# Editing a nanobody against a DUF4288 protein

The surface this nanobody covers is mostly helical, with hydrophobic side chains on the helices and charged ones in the adjoining loops. It belongs to a DUF4288 domain-containing protein from Bacillaceae. Every structure and every shift in binding described here comes from computation, not from experiment.

The target sequence, possibly one domain of the protein: MYNWLSIKVVANQRQDDQAAQDTYEFFHDILTEDHLVSDLSVEVSHEYYVVHYRQNGEEDSKKFPVELIEALLTSIENEPKYNHQ

The starting nanobody: QVQLQESGGGLVQAGGSLRLSCAASGTISNIIDMGWYRQAPGKEREFVATILWYGSTYYADSVKGRFTISRDNAKNTVYLQMNSLKPEDTAVYYCAVLVLDPDPPYELEEYWGQGTQVTVSS

Here is the predicted structure of the unmutated complex.
């Protein structure tokens, strides 16, 4: 779920990054097809991403620190080597 | 802890090709990117190419269209295919890996190889 959420924020912000779009879809399919996760939704606050989902007939949620989830996007946006293209 | 092993450097005539390899071993979770930098005598180290863990590639302007970076995920190995080589490409080429520390404060760590010499003769 961490990789799915981490790439989701990159794919949303950098919509012309086809590799990010493809990778988001790949992890989404793993969750829904291999792990039988449904009803996925994401809330964000200042401090946490909260992922709500259903699995095995039960509703559940997972929290992830914003700094951790956004670290990939932040690294990409702050580094000239990714932004001189 | 990441260890990097570079190979593939050497001497080649202008217009020729070389393929560099860099194999990563050790604790290789949370890699952000793997890539190549170079340093010619008397010059600062400069960015050449990198590939993000999810496959996006980026190149310095001086090598675009001539160099191609790729990765073999099964081997944790990155490759730099260098075509149409010029004497200006002569440098020590360093492999570098950027890793995210999964513990707070989630800092980025850089790991570097020892370098491999590429010499392009006119």
């Amino acid at each position: 779920m961490y990789n799915w959420l981490s790439i989701k924020v990159v794919a949303n912000q950098r919509q012309d990054d086809q590799a990010a779009q493809d990778t988001y879809e790949f992890f989404h399919d793993i969750l829904t097809e291999d792990h039988l996760v449904s009803d996925l939704s994401v809330e964000v606050s200042h401090e946490y991403y909260v992922v709500h989902y259903r699995q095995n007939g039960e509703e559940d949620s997972k929290k992830f620190p914003v700094e951790l989830i956004e670290a990939l996007l932040t690294s990409i946006e702050n580094e000239p080597k990714y932004n001189h293209q | 802890q990441v260890q990097l092993q570079e190979s593939g450097g050497g001497l080649v005539q202008a217009g020729g090709s070389l393929r560099l390899s860099c194999a990563a071993s050790g604790t290789i979770s949370n890699i952000i990117d793997m890539g190549w930098y170079r340093q010619a005598p008397g010059k600062e180290r400069e960015f050449v190419a990198t590939i993000l863990w999810y496959g996006s590639t980026y190149y310095a302007d001086s090598v675009k269209g001539r160099f191609t970076i790729s990765r073999d995920n099964a081997k944790n190995t990155v490759y730099l295919q260098m075509n149409s080589l010029k004497p200006e490409d002569t440098a020590v080429y360093y492999c570098a890996v950027l890793v995210l520390d999964p513990d707070p404060p989630y800092e980025l760590e850089e790991y570097w190889g020892q370098g491999t010499q590429v010499t392009v003769s006119s």

Numbering runs sequentially along each chain and follows no antibody scheme. Each mutant is made from, and compared with, the best design so far, called the parent.

## I32H

What happens when histidine replaces isoleucine in CDR1? I32H is predicted to be very harmful. The parent's Ile32 rests against target Leu72, while the mutant has no reliable bound structure. A polar ring probably fits this hydrophobic spot poorly, and Ile32 stays.

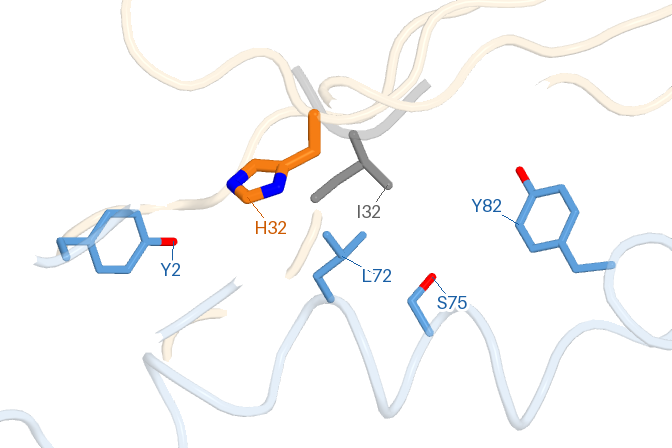
I32H, with the old side chain gray, the new one orange, and target Leu72, Ser75 and Tyr82 blue. Here and below, any dashes link polar atoms that lie close in one sampled model; the text goes by what most predictions agree on, which may be fewer bonds.

## D33E, T57I and P104D

How does one edit in each CDR fare? D33E, T57I and P104D are expected to hurt greatly, and are dropped. Binder Asp33 forms a salt bridge with target Lys81 and a hydrogen bond with target Tyr82, whereas the other two positions contribute little contact. The mutant cannot be placed with confidence. Glutamate may overshoot those partners, though its effect is not isolated.

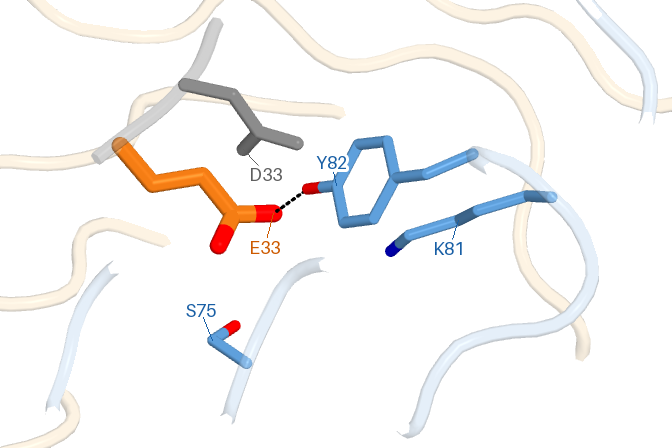
D33E beside target Ser75, Lys81 and Tyr82.

## T50Q, Y58W and L100F

What do three larger side chains do? T50Q and Y58W in CDR2, with L100F in CDR3, are predicted to be severely damaging. In the parent, Thr50 and Tyr58 both meet target Tyr82, and Leu100 meets target Ala71. Crowding around Tyr82 is plausible, but there is no dependable mutant structure to show it. The parent stands.

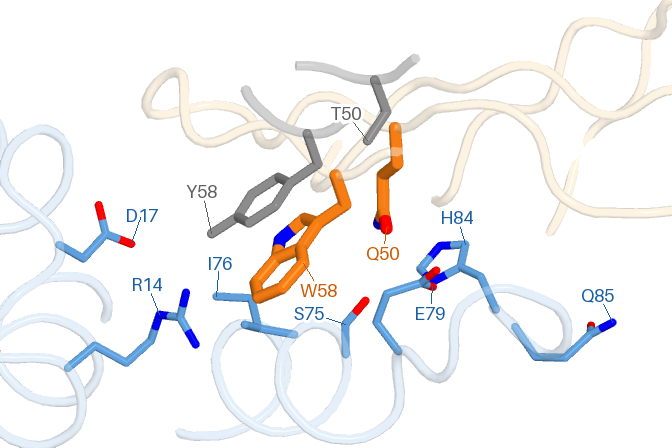
Y58W and T50Q, with target Arg14, Ile76, Glu79 and Gln85.

## L98K

What about a positive charge in CDR3? L98K is predicted to be helpful. Binder Leu98 only grazes target Ser75 and Tyr82, but lysine makes a salt bridge with target Glu79, and binder Thr50 gains a hydrogen bond to Tyr82.

There are costs: the new charge lies near target Lys81, which loses its salt bridge with binder Asp33, and binder Tyr58 loses contact with target Gln85. The new pairings apparently outweigh these, and this mutant becomes the parent.

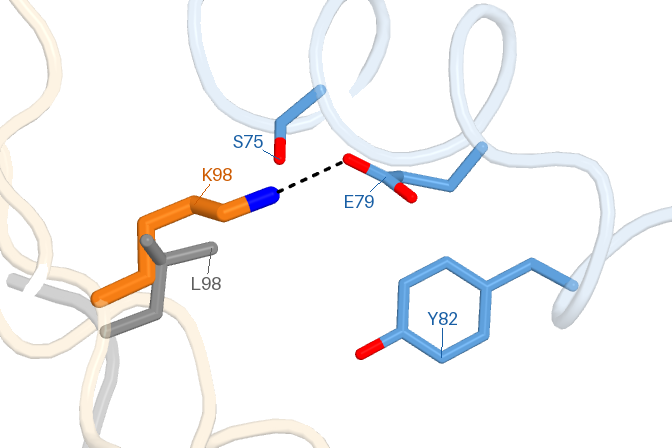
L98K with target Ser75, Glu79 and Tyr82.

## W53I, L100F and L108P

Suppose CDR2 loses an aromatic residue while CDR3 gains one, plus a proline? W53I, L100F and L108P are expected to help. Binder Trp53 touches target Ile7, Thr23, Phe27 and Leu72, of which isoleucine keeps only Leu72. Pro108 gives up leucine's contact with target Ser75, but Phe100 reaches target Leu68 as well as Ala71.

Elsewhere, binder Ile32 and Asp33 settle against target Ser75 and Tyr82 respectively, while binder Tyr54 loses a backbone hydrogen bond to target Thr23. The redistributed packing may suit the surface better, though no single edit can take the credit. All three carry forward.

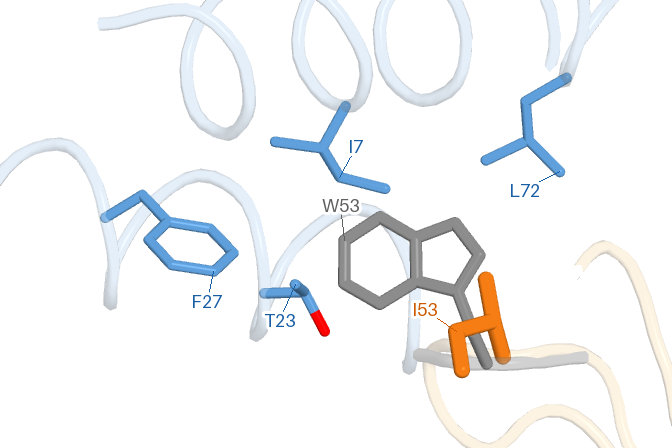
W53I among target Ile7, Thr23, Phe27 and Leu72.

## Y54T and Y58A

How does CDR2 respond when two tyrosines shrink? The predicted effect of Y54T with Y58A is strongly negative. Binder Tyr54 nestles among target Ile7, Val10, Ala19, Ala20, Thr23, Leu72 and Ile76, and hydrogen-bonds to target Asp17. Binder Tyr58 lies against target Tyr82 and Gln85. No convincing complex emerges, probably because small side chains leave these spaces unfilled. Both tyrosines stay.

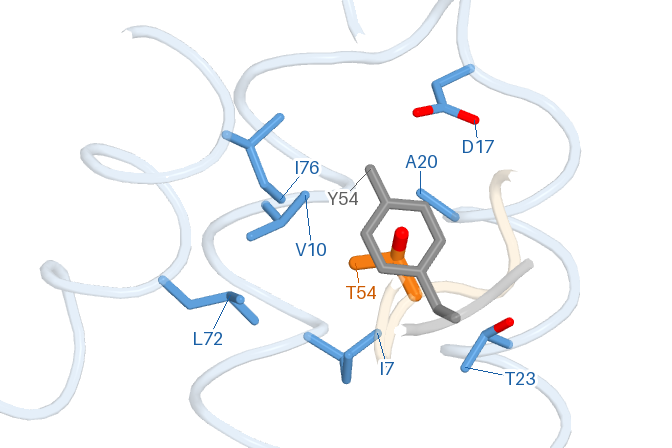
Y54T amid target Ile7, Val10, Asp17, Leu72 and Ile76.

## D33V, T50V and Y59N

And two valines with an asparagine? D33V, T50V and Y59N are predicted to be highly damaging, and are discarded. Binder Asp33 and Thr50 both hydrogen-bond to target Tyr82, while Tyr59 in CDR2 has no lasting contact. Valine's side chain cannot make such bonds, which may explain why the mutant's placement is uncertain.

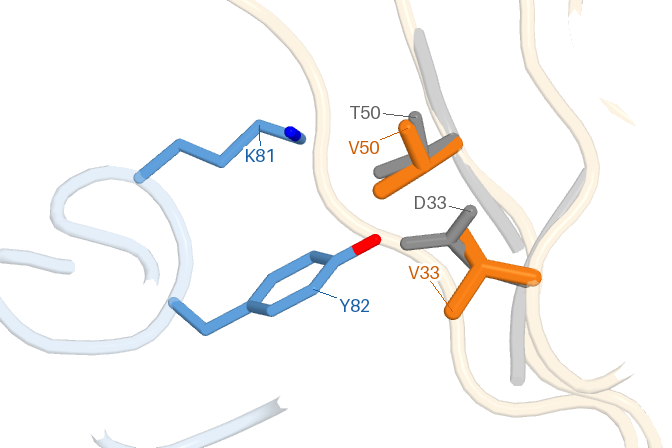
D33V and T50V, laid onto the parent's pose, with target Lys81 and Tyr82.

## G55K, Y59W and F100L

What if CDR2 gains bulk and position 100 returns to leucine? G55K, Y59W and F100L are expected to hurt badly. Binder position 55 still only brushes target Ala19, and position 59 remains out of contact. Leu100 keeps target Ala71 but loses Leu68. That loss may contribute, although the contacts hardly explain so large an effect. The parent is retained.

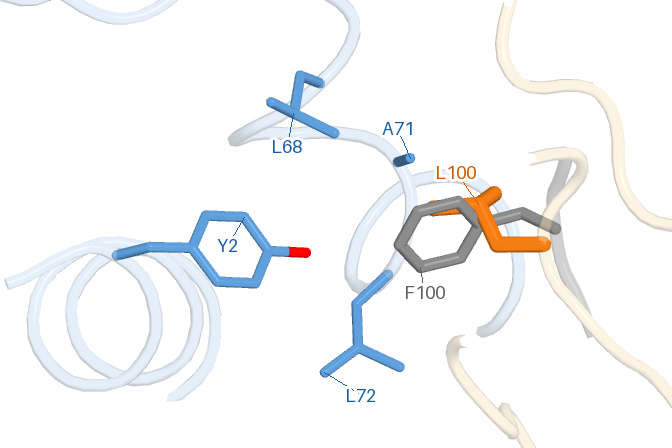
F100L near target Leu68, Ala71 and Leu72.

## Y106R

How does arginine compare with tyrosine in CDR3? Y106R is predicted to be harmful. Binder Tyr106 lies on target Glu67 and Leu68. Arginine could in principle pair with the glutamate, yet it makes no stable contact. Binder Pro102 picks up Leu68, apparently too little compensation, and the edit is dropped.

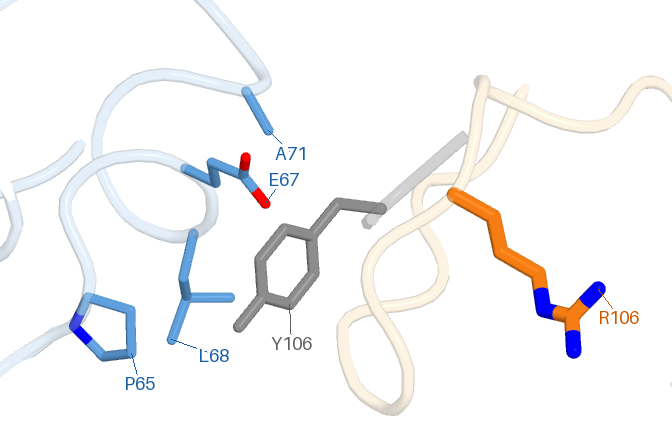
Y106R with target Pro65, Glu67 and Leu68.

## Y54M and K98Y

What comes of removing a tyrosine from CDR2 and adding one to CDR3? Y54M with K98Y has a large negative predicted effect. The binder gives up both the hydroxyl suited to target Asp17 and the charge paired with target Glu79. Either loss could matter, and the mutant's structure is too uncertain to say more. Neither edit is kept.

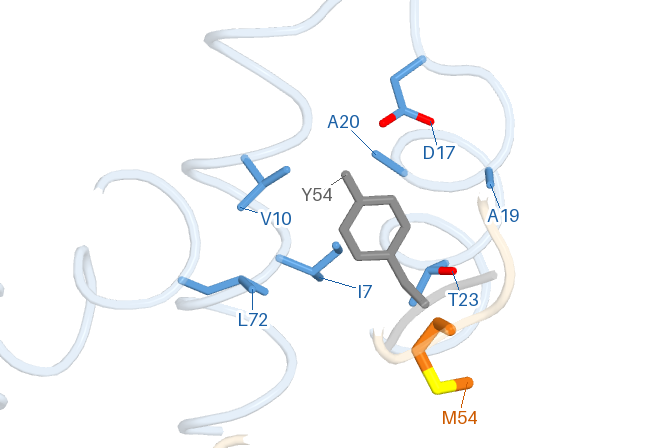
Y54M, overlaid on the parent's pose, with target Ile7, Asp17, Thr23 and Leu72.

## I32Q, Y54L and F100M

Where do glutamine, leucine and methionine take the design? I32Q, Y54L and F100M are predicted to be very damaging. The parent's Ile32 covers target Leu72 and Ser75, and its rings at 54 and 100 meet largely hydrophobic surfaces. Adding polarity while removing both rings plausibly spoils this packing, though no trustworthy complex is available. The parent continues.

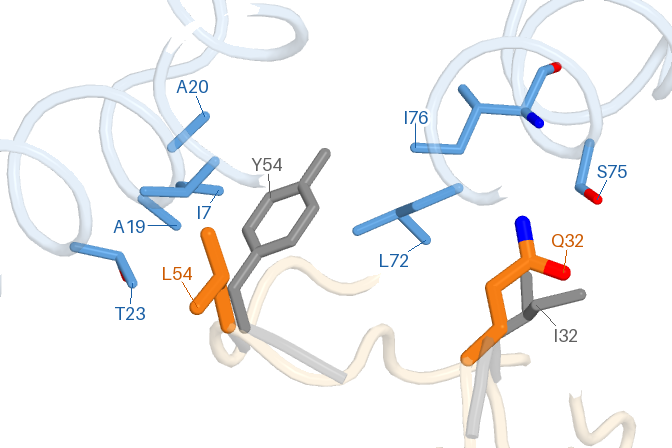
Y54L and I32Q, placed on the parent's pose, with target Ile7, Leu72, Ser75 and Ile76.

## E110K

What does reversing a CDR3 charge do? E110K is predicted to be harmless, with no clear gain. Neither side chain holds a contact with the target, which probably explains the indifference. Binder Tyr58 gains a hydrogen bond to target Arg14, but the parent keeps its place.

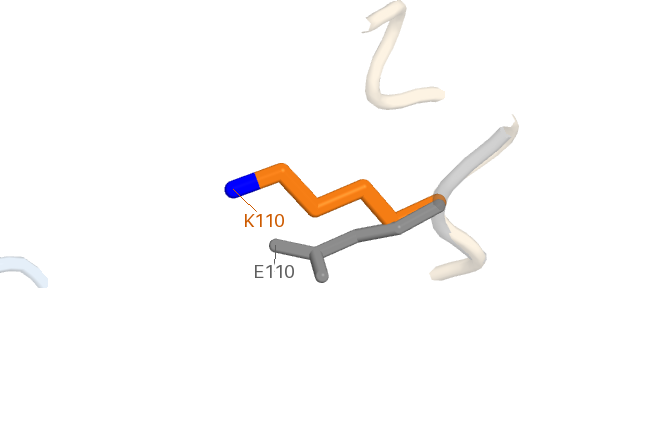
E110K, with no target residue near enough to draw.

## I53F, S56R and Y58N

How do three edits within CDR2 add up? I53F, S56R and Y58N are expected to hurt considerably, and are set aside. Binder position 53 still meets target Leu72, and Arg56 turns serine's hydrogen bond with target Asp17 into a salt bridge. Binder Asn58 keeps target Tyr82, loses Gln85 and bonds to the backbone of Lys81. These reasonable-looking contacts do not explain the result.

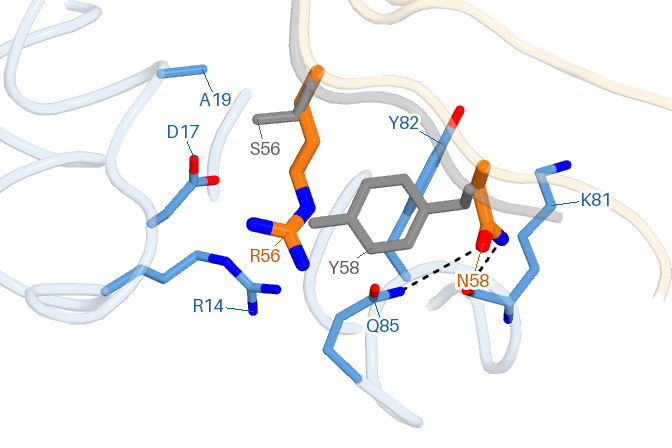
Y58N and S56R beside target Asp17, Lys81, Tyr82 and Gln85.

## F100D and Y106F

What if CDR3 gains an acid and sheds a hydroxyl? The predicted effect of F100D with Y106F is sharply negative. The parent's two rings cover target Glu67, Leu68 and Ala71, whereas the mutant finds no clear seat. Aspartate on a hydrophobic patch near a glutamate is the likelier problem, but the edits are not separated. Both are dropped.

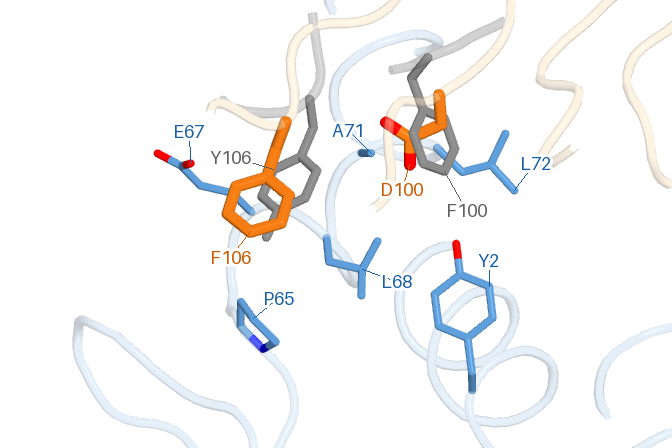
Y106F and F100D with target Glu67, Leu68 and Ala71.

## I53W and K98L

What follows from restoring two starting residues? I53W and K98L are predicted to be very harmful together. Binder Trp53 regains target Thr23 and Phe27, and binder Asp33 recovers its salt bridge with target Lys81. However, the bridge to target Glu79 disappears, as do binder Ile32's packing and binder Thr50's hydrogen bond. Those interactions seem to be worth more, so Ile53 and Lys98 remain.

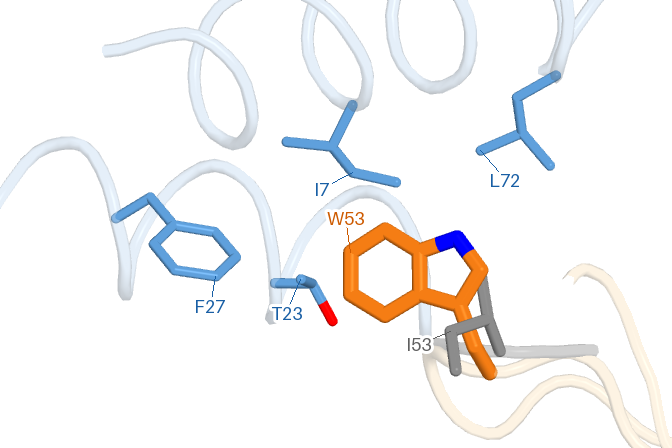
I53W near target Ile7, Thr23, Phe27 and Leu72.

## I32L

How does leucine compare with its isomer? I32L is expected to hurt. Both residues touch target Leu72 and Ser75, but in the mutant binder Asp33 stops packing against target Tyr82. Isoleucine's branching may help position its neighbour, a preference for shape that also fits the histidine result. Ile32 is kept.

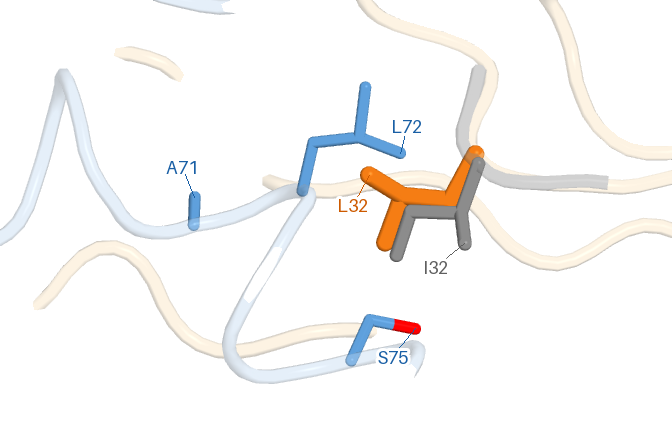
I32L beside target Ala71, Leu72 and Ser75.

## P104Y and Y106N

What happens when a tyrosine moves two places along CDR3? P104Y with Y106N is predicted to be advantageous. Binder position 104 makes no persistent contact before or after. Asn106 gives up target Leu68 but stays against target Glu67 and adds a hydrogen bond to it, while binder Pro105 now rests on both. The loop seems to sit better, through either edit or both, and this mutant becomes the parent.

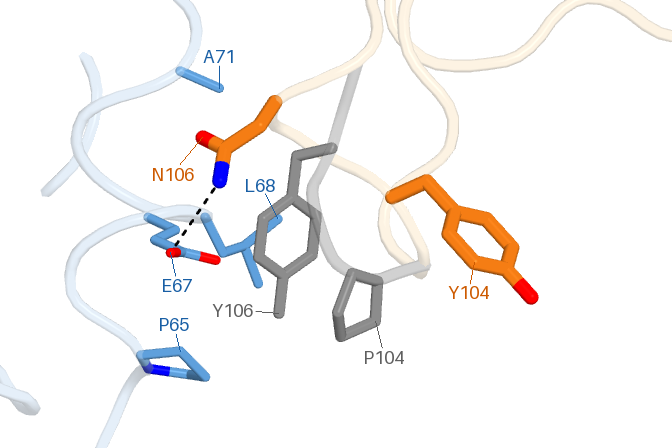
Y106N and P104Y with target Pro65, Glu67 and Leu68.

## Y54A, S56D and P102F

What about alanine and aspartate in CDR2, with phenylalanine in CDR3? Y54A, S56D and P102F are predicted to be severely harmful, and are not adopted. Alanine presumably empties the pocket that binder Tyr54 fills, and Asp56 may repel target Asp17, serine's former partner. Binder Pro102 only skims target Leu68. With the mutant's binding geometry unresolved, these causes cannot be told apart.

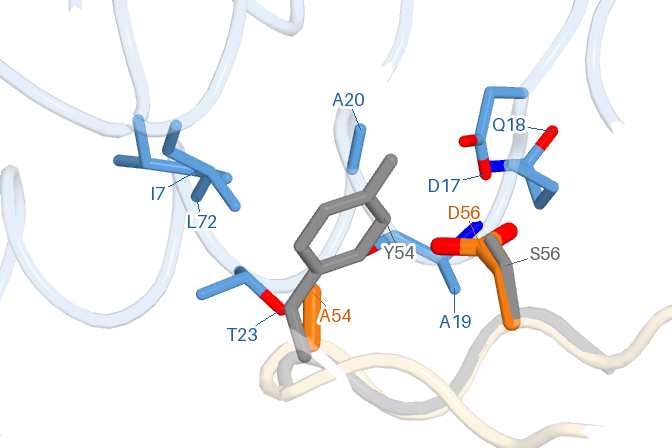
Y54A and S56D, superimposed on the parent's pose, with target Asp17, Ala19, Ala20 and Thr23.

## The resulting design

The best design overall carries W53I, L98K, L100F, P104Y, Y106N and L108P. It is predicted to be a large improvement on the start, and its interface is modelled with confidence.

Its sequence: QVQLQESGGGLVQAGGSLRLSCAASGTISNIIDMGWYRQAPGKEREFVATILIYGSTYYADSVKGRFTISRDNAKNTVYLQMNSLKPEDTAVYYCAVKVFDPDYPNEPEEYWGQGTQVTVSS

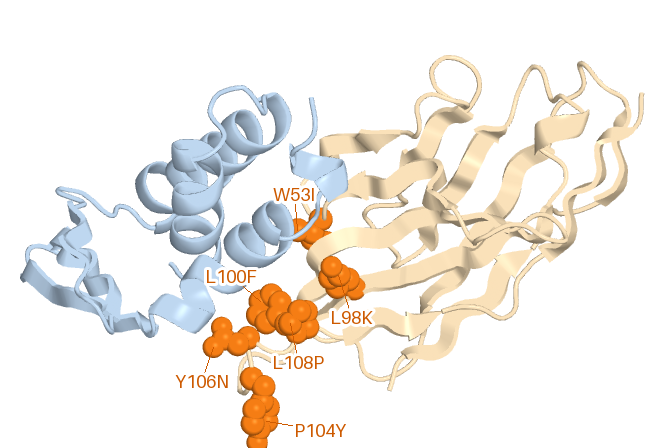
The whole final complex, with the target pale blue, the binder pale orange and side chains that differ from the start as orange spheres.

## What does this target want from a binder?

The predictions favor tyrosine at binder position 54, filling a hydrophobic pocket and joining Ser56 in hydrogen bonds to target Asp17. Around target Lys81 and Tyr82, they favor the binder's short polar Asp33 and Thr50, supported by Leu52, Tyr58 and the framework's Tyr37 and Phe47. These preferences rest on modelled contacts and combined edits.

Single edits give firmer predicted support to the binder's Lys98, opposite target Glu79, and Ile32, against target Leu72. Along the helix bearing Leu72, the favored binder also offers a compact Ile53, an aromatic Phe100, and Pro105 with Asn106 at target Glu67.

The predictions argue against histidine or even leucine at binder position 32, and against arginine at 106. They also disfavor every tested combination that replaces the binder's Asp33, Thr50, Tyr54, Tyr58, Lys98 or Phe100. Position 110, which makes no firm contact, is predicted to tolerate either charge.